# Designing a minibinder against a Ralstonia prophage protein

The target was a prophage protein from Ralstonia, or possibly one domain of it.

Target sequence: MRLVTMEQWDAFSALMEEIHEAMGKMIPIVQGLAVLAANVDPMDPAQESIPINALRAGAEVKKQAEELMERFEVMARICTGEKRKPGESLMEFIERFGAMDEGEIHGAMARNGVRLVGRRK

Starting binder sequence: SKEKIIKNLRILKEAIGKKNGSKKAEKLIKEILKELGGKSPNARSILEFILEFAEILDEDEDEDEDEDELEEIKDLLQFFIELAIFFIKRE

Co-folded model of the target and the binder:
């Protein structure tokens, strides 16, 4: 039996919200990168680097998102005992949690021998 | 339908990961964009980004470019395909 404090649970919940906010913030970045790439003037040498810099910016967006999703995977294992399934990506794992209601999450905790303890809100 | 669009996005993700799949990827992206229409503008923005770089991937595969660099580009595009699915499910 593994015990999880309310403080750990609150941190886990906040991380899910942080991931959803980060996903939303990626959209204007991706929109800007798409516009920059689509509007490159091939006759202007000052624009020669825009496509490669757009790729680099996209890769940085991916890297930062993956770091956050890896933190989620660790906290999900600690707080619920759930692990990624074979072949499941980090994003699919997060989506699976987002689709679970409270009862489903508590069921997963019970199956994994995890119990939430601590002060009541 | 959302289900058909998501299915085609998963086909696109698999195709990008295969050697010489990039030419089919560009065509499939355009078909997905047509079916998406004005729906799910966030997913549309992501697919437009992917489309800009699918041609680069196609040229690199034809010229036997550095396989590590190609794999990084493929991983990037696959990540953004999953992000598009994420937004379609939420919208």
């Amino acid at each position: 039996m593994r015990l999880v404090t309310m403080e750990q649970w609150d941190a886990f919940s906040a991380l899910m919200e942080e991931i959803h906010e980060a996903m939303g913030k990626m959209i204007p970045i991706v929109q800007g990168l798409a516009v920059l790439a689509a509007n490159v003037d091939p006759m202007d040498p000052a624009q020669e680097s825009i496509p490669i810099n757009a790729l680099r910016a996209g890769a940085e967006v991916k890297k930062q998102a993956e770091e956050l999703m890896e933190r989620f995977e660790v906290m999900a294992r600690i707080c619920t005992g759930e692990k990624r399934k074979p072949g499941e990506s980090l994003m699919e794992f997060i989506e699976r949690f987002g689709a679970m209601d409270e009862g489903e999450i508590h069921g997963a905790m019970a199956r994994n021998g995890v119990r939430l303890v601590g002060r009541r809100k | 339908s959302k289900e058909k669009i998501i299915k085609n996005l998963r086909i696109l993700k698999e195709a990008i990961g295969k050697k010489n799949g990039s030419k089919k990827a560009e065509k499939l992206i355009k078909e997905i964009l047509k079916e998406l229409g004005g729906k799910s503008p966030n997913a549309r923005s992501i697919l437009e980004f992917i489309l800009e770089f699918a041609e680069i991937l196609d040229e690199d595969e034809d010229e036997d470019e550095d396989e590590d660099e190609l794999e990084e580009i493929k991983d990037l595009l696959q990540f953004f395909i999953e992000l598009a699915i994420f937004f379609i499910k939420r919208e």

Every structure and binding outcome described here came from prediction, not from experiment.

## 1. Phe79Ala + Glu82Lys

Phe79Ala + Glu82Lys ranked far worse than the starting design, which remained the current lead. In binder helix 4, Phe79 had lain against target Lys62, Ala65, Met69 and Met91, while Glu82 had hydrogen-bonded to Ser89 in a target loop. The mutant could not be placed on the target with confidence. Removing the ring or reversing the charge could each have been responsible.

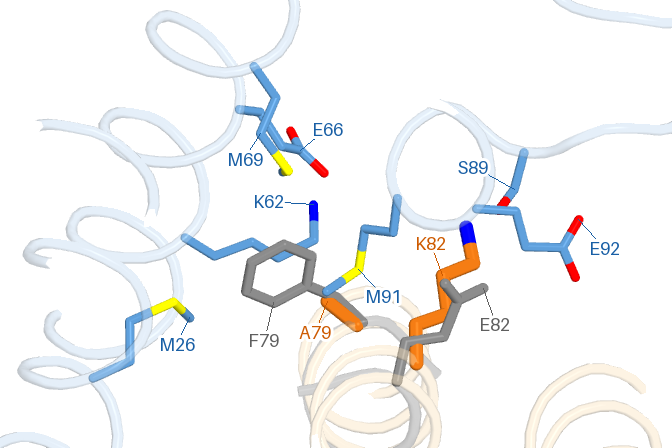
Phe79Ala + Glu82Lys near target Lys62, Met69, Ser89 and Met91, with old side chains in gray, new ones in orange and target residues in blue. Dashes in these pictures mark polar contacts in a single prediction; the text follows the consensus of the predictions, so the two can differ.

## 2. Phe49Ile

With Phe49Ile, predicted affinity fell sharply. The ring in binder helix 3 had covered target Val30 and Leu33, whereas isoleucine touched Leu33 and Ala34. Along the same helix, binder Ser45 lost its hydrogen bond to target Gln31, and binder Glu52 and Phe53 slipped off target Ala38 and Ala37, respectively. The shorter, branched side chain probably seated the helix less well, despite being hydrophobic.

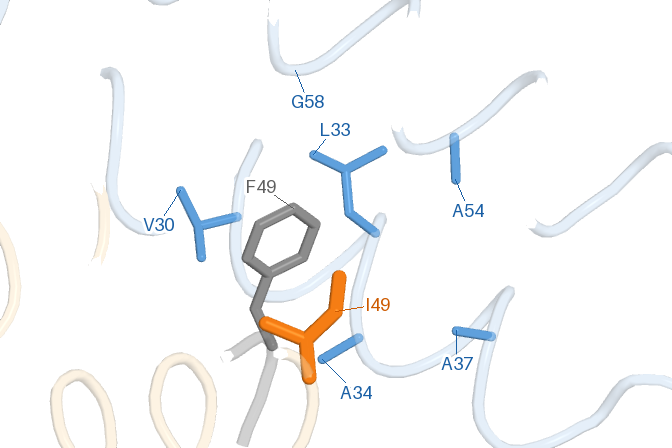
Phe49Ile beside target Val30, Leu33 and Ala34.

## 3. Arg90Lys

Arg90Lys left predicted binding essentially unchanged and was not kept. Both side chains, near the end of binder helix 4, only grazed target His20. Exchanging one positive residue for another apparently mattered little with so slight a contact.

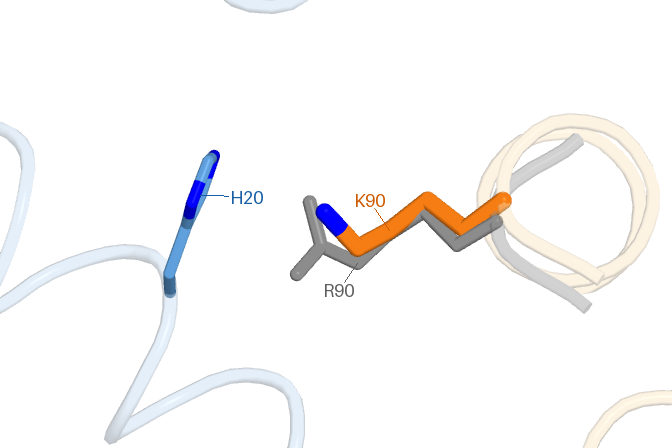
Arg90Lys next to target His20.

## 4. Glu82Met

Glu82Met was expected to reduce affinity. Methionine kept the contact with target Met91 and removed the like-charge pairing with target Glu92, which it now rested against. However, the hydrogen bond to target Ser89 disappeared, as did the contact between binder Glu52 and target Ala37. This suggested that the hydrogen bond was worth more than relief from repulsion.

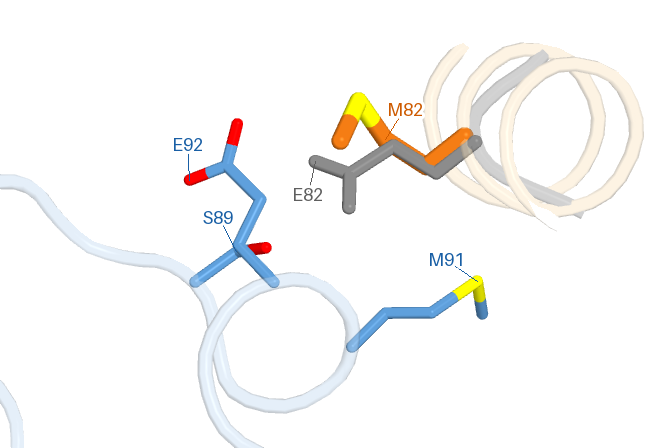
Glu82Met with target Ser89, Met91 and Glu92.

## 5. Glu52Phe + Leu83Tyr

Glu52Phe + Leu83Tyr ranked better and became the current lead. In binder helix 3, Glu52 had sat on target Ala37 and Ala38; phenylalanine bridged Ala37 and Pro51, a nonpolar surface that should suit a ring better than a carboxylate. In helix 4, Leu83 had touched target Met23, Met26 and Met91; tyrosine lay against Met23 and Ile27 and hydrogen-bonded to the Met23 backbone.

Elsewhere, binder Lys13 in helix 1 formed a salt bridge with target Glu92, and binder Phe53 lost contact with target Ala37. The two changes could not be credited separately.

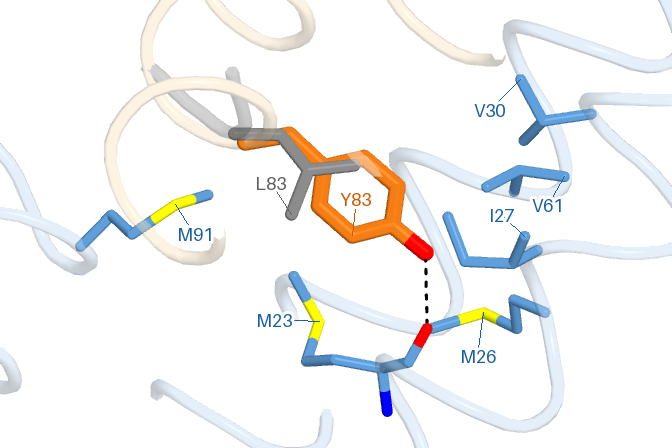
Leu83Tyr among target Met23, Met26, Ile27 and Met91.

## 6. Ile73Val

Predicted binding was about the same with Ile73Val, so the current lead stood. Shortening this helix 4 side chain weakened its contact with target Leu55 to a light touch, suggesting that the contact contributed little.

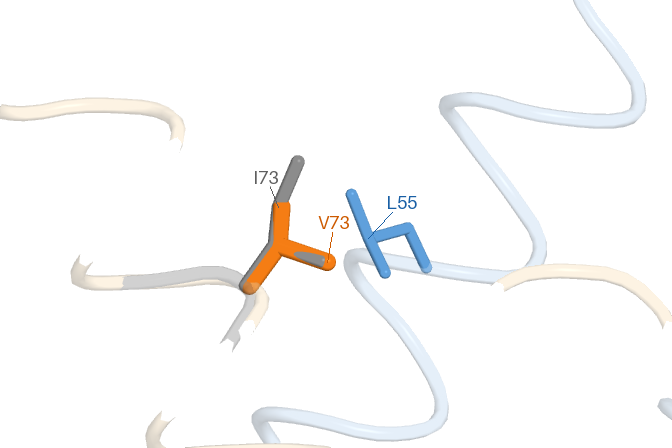
Ile73Val beside target Leu55.

## 7. Phe79Met + Glu82Arg

Phe79Met + Glu82Arg produced a large predicted loss, with no reliable model of the complex. Methionine replaced the ring that had spanned target Lys62, Ala65, Met69 and Met91, and arginine replaced the acid bonded to target Ser89. As in mutant 1, a positive charge that might have attracted target Glu92 did not rescue the pair, though neither change could be blamed individually.

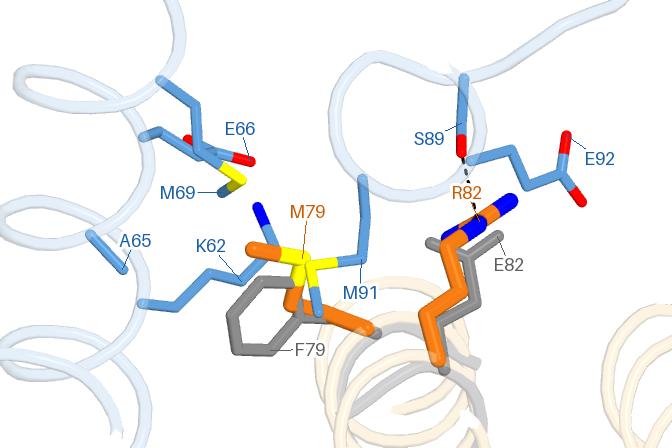
Phe79Met + Glu82Arg near target Lys62, Met69, Ser89, Met91 and Glu92.

## 8. Phe52Trp + Phe86Arg

For Phe52Trp + Phe86Arg, the ranking was far worse, and the binder's position on the target became uncertain. Binder Phe52 had contacted target Ala37 and Pro51, while Phe86, at the opposite end of the interface, had contacted target His20 and Met23. Tryptophan may have been too bulky, or arginine a poor substitute for a ring against methionine.

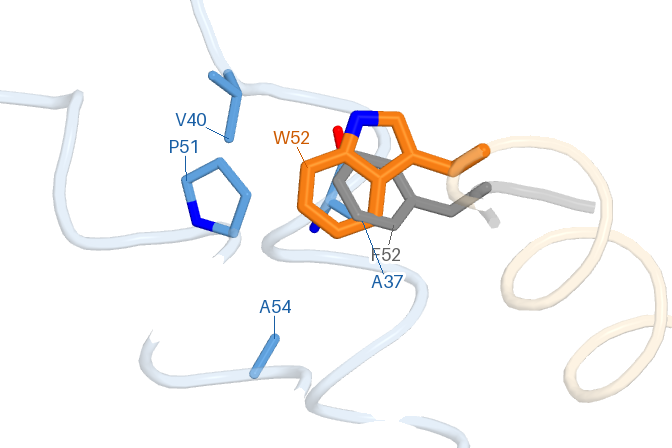
Phe52Trp near target Ala37, Val40, Pro51 and Ala54.

## 9. Ser45Thr

Ser45Thr made no appreciable difference to predicted affinity and was not carried forward. In the current lead, this helix 3 serine rested against target Gln31. Threonine kept that contact and also reached target Val30, so there seemed to be room for a methyl group but little reward for it.

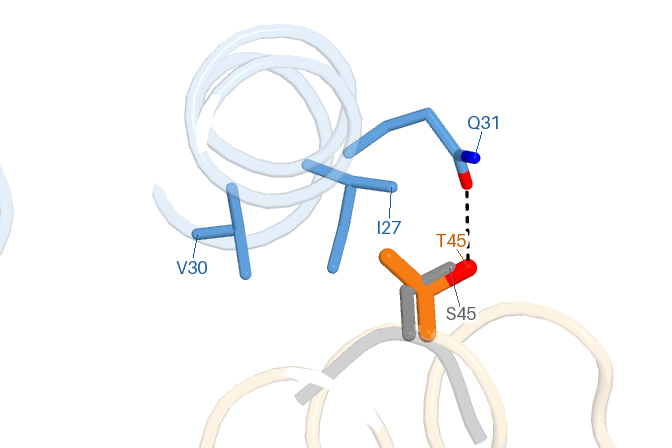
Ser45Thr with target Ile27, Val30 and Gln31.

## 10. Asn42Met + Lys89Gly

Predicted binding was greatly reduced by Asn42Met + Lys89Gly. In binder helix 3, methionine touched target Ile27 just as asparagine had. Binder Lys89 had only brushed target Glu95, and glycine made no lasting contact. The salt bridge from binder Lys13 to target Glu92 also vanished. These small differences did not fully explain the drop, although glycine may have loosened the end of helix 4.

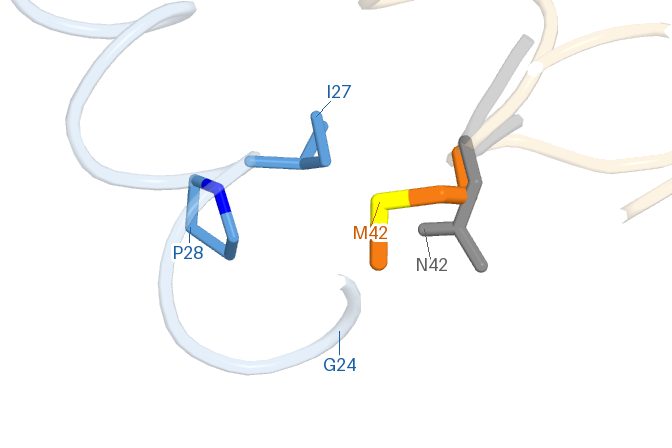
Asn42Met near target Gly24, Ile27 and Pro28.

## 11. Phe86Tyr

Phe86Tyr was expected to enhance affinity, and this mutant became the current lead. The ring stayed against target His20 and Met23, added a contact with target Met91 and now hydrogen-bonded to His20. Binder Phe87 lost its contact with target Gly24. Because the change was made alone, the predicted gain belonged to tyrosine, probably because its hydroxyl found a polar partner without sacrificing aromatic packing.

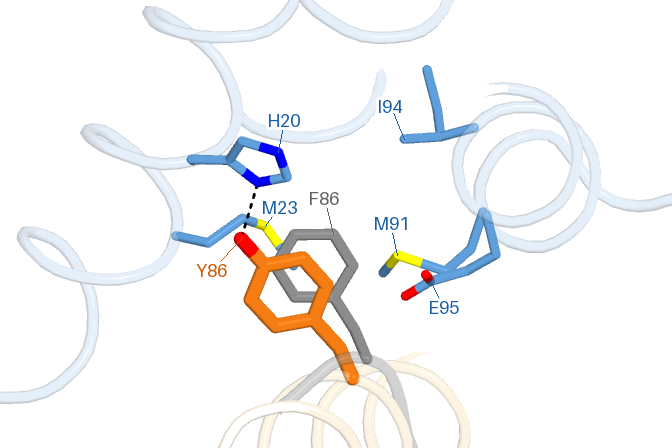
Phe86Tyr among target His20, Met23, Met91 and Glu95.

## 12. Ile56Leu + Arg90Glu

Ile56Leu + Arg90Glu ranked worse. Neither side chain at binder position 56, in helix 3, made a persistent target contact. Binder Arg90, however, formed a salt bridge with target Glu95 in the current lead, and glutamate merely grazed target His20. Binder Lys89 took over the bridge, evidently without making up the loss. The charge reversal was the likelier cause, though it was not tested alone.

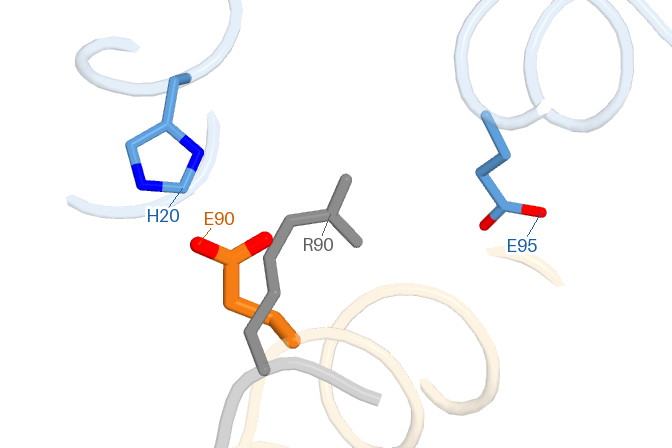
Arg90Glu with target His20 and Glu95.

## 13. Phe52Trp + Phe79Met

Predicted affinity dropped steeply with Phe52Trp + Phe79Met, and no dependable binding arrangement emerged. Binder Phe52 had covered target Ala37 and Pro51, and binder Phe79 had covered target Lys62, Ala65, Glu66 and Met91. Each change had already appeared in a pair that fared similarly, which cast suspicion on both without isolating either.

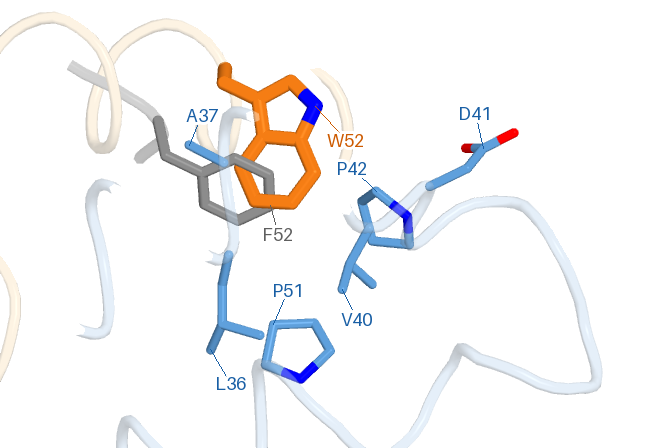
Phe52Trp near target Leu36, Ala37, Val40 and Pro51.

## 14. Asp75Asn + Lys89Phe

Asp75Asn + Lys89Phe gave a predicted loss. Binder position 75, in helix 4, only skimmed target Lys62 before and after. Binder Phe89 found no stable contact where lysine had brushed target Glu95, and binder Tyr86 no longer packed against target His20. Each change removed a charge near an opposite one on the target, so weaker electrostatic attraction was a possible explanation.

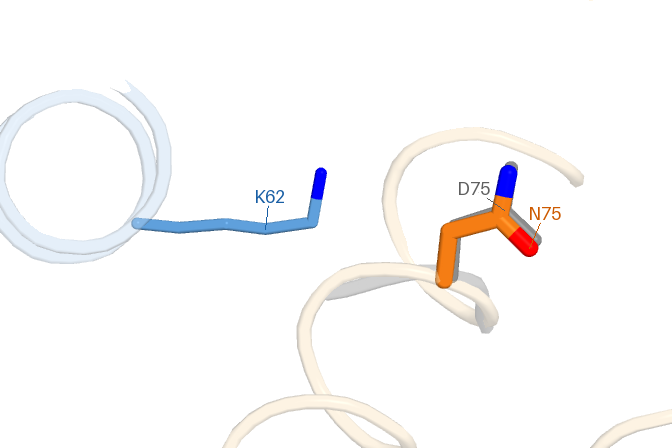
Asp75Asn beside target Lys62.

## 15. Ile56Val

Ile56Val ranked level with the current lead and was not adopted. Neither side chain engaged the target consistently. This tolerance fitted the idea that Arg90Glu had caused the loss in mutant 12, although valine could not show how leucine would behave alone.

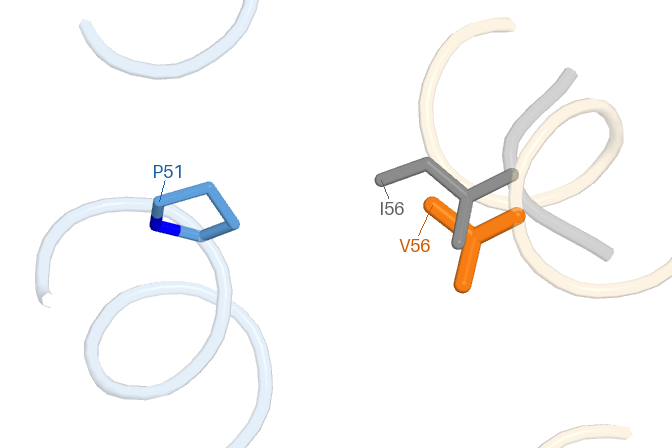
Ile56Val near target Pro51.

## 16. Phe53Leu + Leu76Tyr

Phe53Leu + Leu76Tyr was expected to reduce affinity substantially. Binder Phe53 had touched target Pro51, Ala54 and Leu55, and leucine kept only Leu55. Binder Leu76 had lain across target Leu55, Gly58, Ala59 and Lys62; tyrosine lost Lys62 but hydrogen-bonded to the backbone of Leu55 and Ala59.

Binder Phe49 and Phe87 gained contacts with target Gly58 and Gly24, respectively. However, binder Ile73 left target Leu55, binder Phe80 left target Val30, and binder Arg90 lost its bridge to target Glu95. A large ring against the target helix may have shifted the binder, outweighing the new hydrogen bonds.

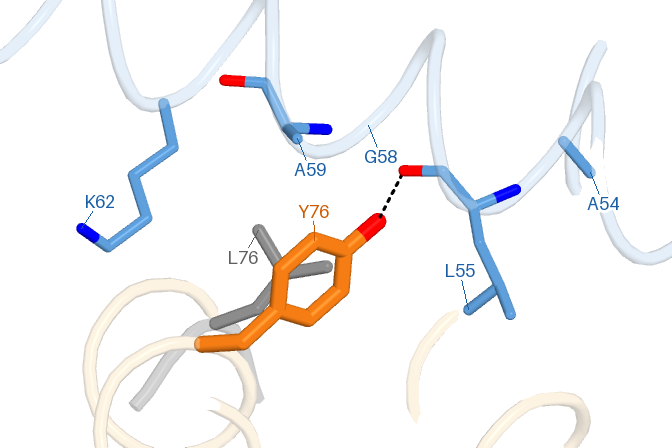
Leu76Tyr against target Leu55, Gly58, Ala59 and Lys62.

## 17. Asn42Phe + Glu48Val

The mutant carrying Asn42Phe + Glu48Val ranked far worse. Binder Phe42 added target Val30 to the existing Ile27 contact, and binder position 48, also in helix 3, went from grazing target Ala34 to grazing Ala38. Binder Arg90 gained packing and a hydrogen bond with target His20, but binder Ile46, Phe53 and Leu76 lost target Ile27, Ala54 and Ala59, respectively. The new ring may have displaced its neighbors, though the valine could also have contributed.

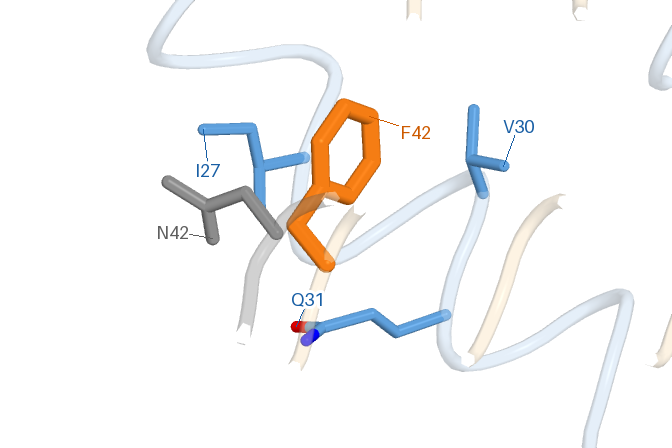
Asn42Phe with target Ile27, Val30 and Gln31.

## 18. Phe53Leu + Glu82Asp

Predicted affinity rose with Phe53Leu + Glu82Asp, making it the current lead. Like glutamate, binder Asp82 hydrogen-bonded to target Ser89, touched Met91 and stayed close to Glu92. Binder Leu53 gave up target Pro51 and Ala54 and only skimmed Leu55. Binder Phe52 now reached target Ala54 and binder Phe49 reached target Gly58, while binder Ile73 and Leu76 lost target Leu55 and Gly58, respectively.

The contacts did not clearly explain the gain, and neither change was tested alone. Since Phe53Leu was tolerated here, Leu76Tyr became the stronger suspect in mutant 16.

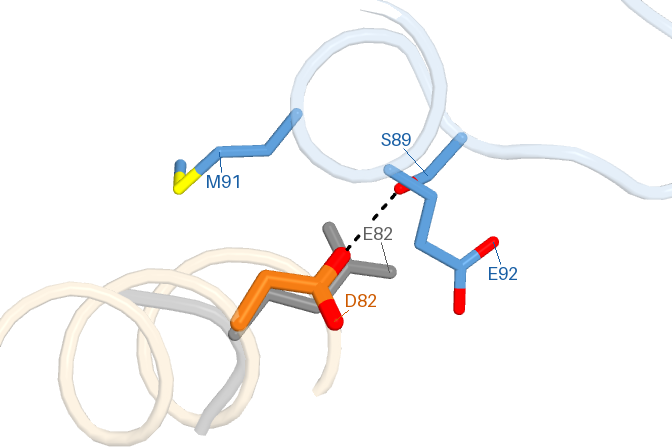
Glu82Asp with target Ser89, Met91 and Glu92.

## What the predictions favored

The best design was mutant 18, which carried Glu52Phe + Phe53Leu + Glu82Asp + Leu83Tyr + Phe86Tyr. It ranked far better than the start, and its interface was predicted with confidence.

Final binder sequence: SKEKIIKNLRILKEAIGKKNGSKKAEKLIKEILKELGGKSPNARSILEFILFLAEILDEDEDEDEDEDELEEIKDLLQFFIDYAIYFIKRE

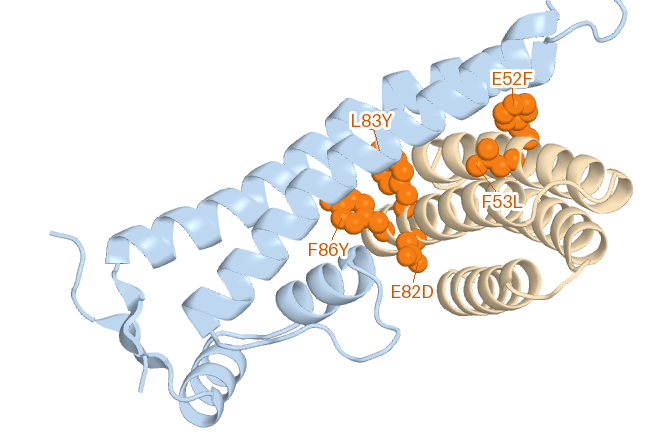
The final complex, with the target in pale blue, the binder in pale orange and side chains differing from the start as orange spheres.

The predictions favored a largely aromatic face on binder helices 3 and 4. Phe49, over target Leu33, Ala34 and Gly58, had the clearest support, since isoleucine alone caused a large predicted loss. Phe52 covered target Ala37 and Pro51, Leu76 lay on target Leu55 and Ala59, and Phe79 spanned target Lys62 to Met91, although these positions were changed only in pairs. Binder Ile46, Phe80 and Phe87 completed the surface around target Met23, Ile27 and Val30 and were never varied.

Polar groups were favored where they had specific partners: binder Tyr86 with target His20, binder Tyr83 with the target Met23 backbone, and an acid at binder position 82 with target Ser89, despite nearby Glu92. Binder Lys13 and Arg90 supplied positive charges for target Glu92 and Glu95. Conservative changes at binder positions 45, 56 and 73 made little predicted difference.

The predictions argued most directly against isoleucine at binder position 49 and methionine at 82. With the caveat of paired changes, they also disfavored large hydrophobic residues at 42, tryptophan at 52, tyrosine at 76, losing the ring at 79 or 86, a positive charge at 82, and removing the positive charges at 89 and 90.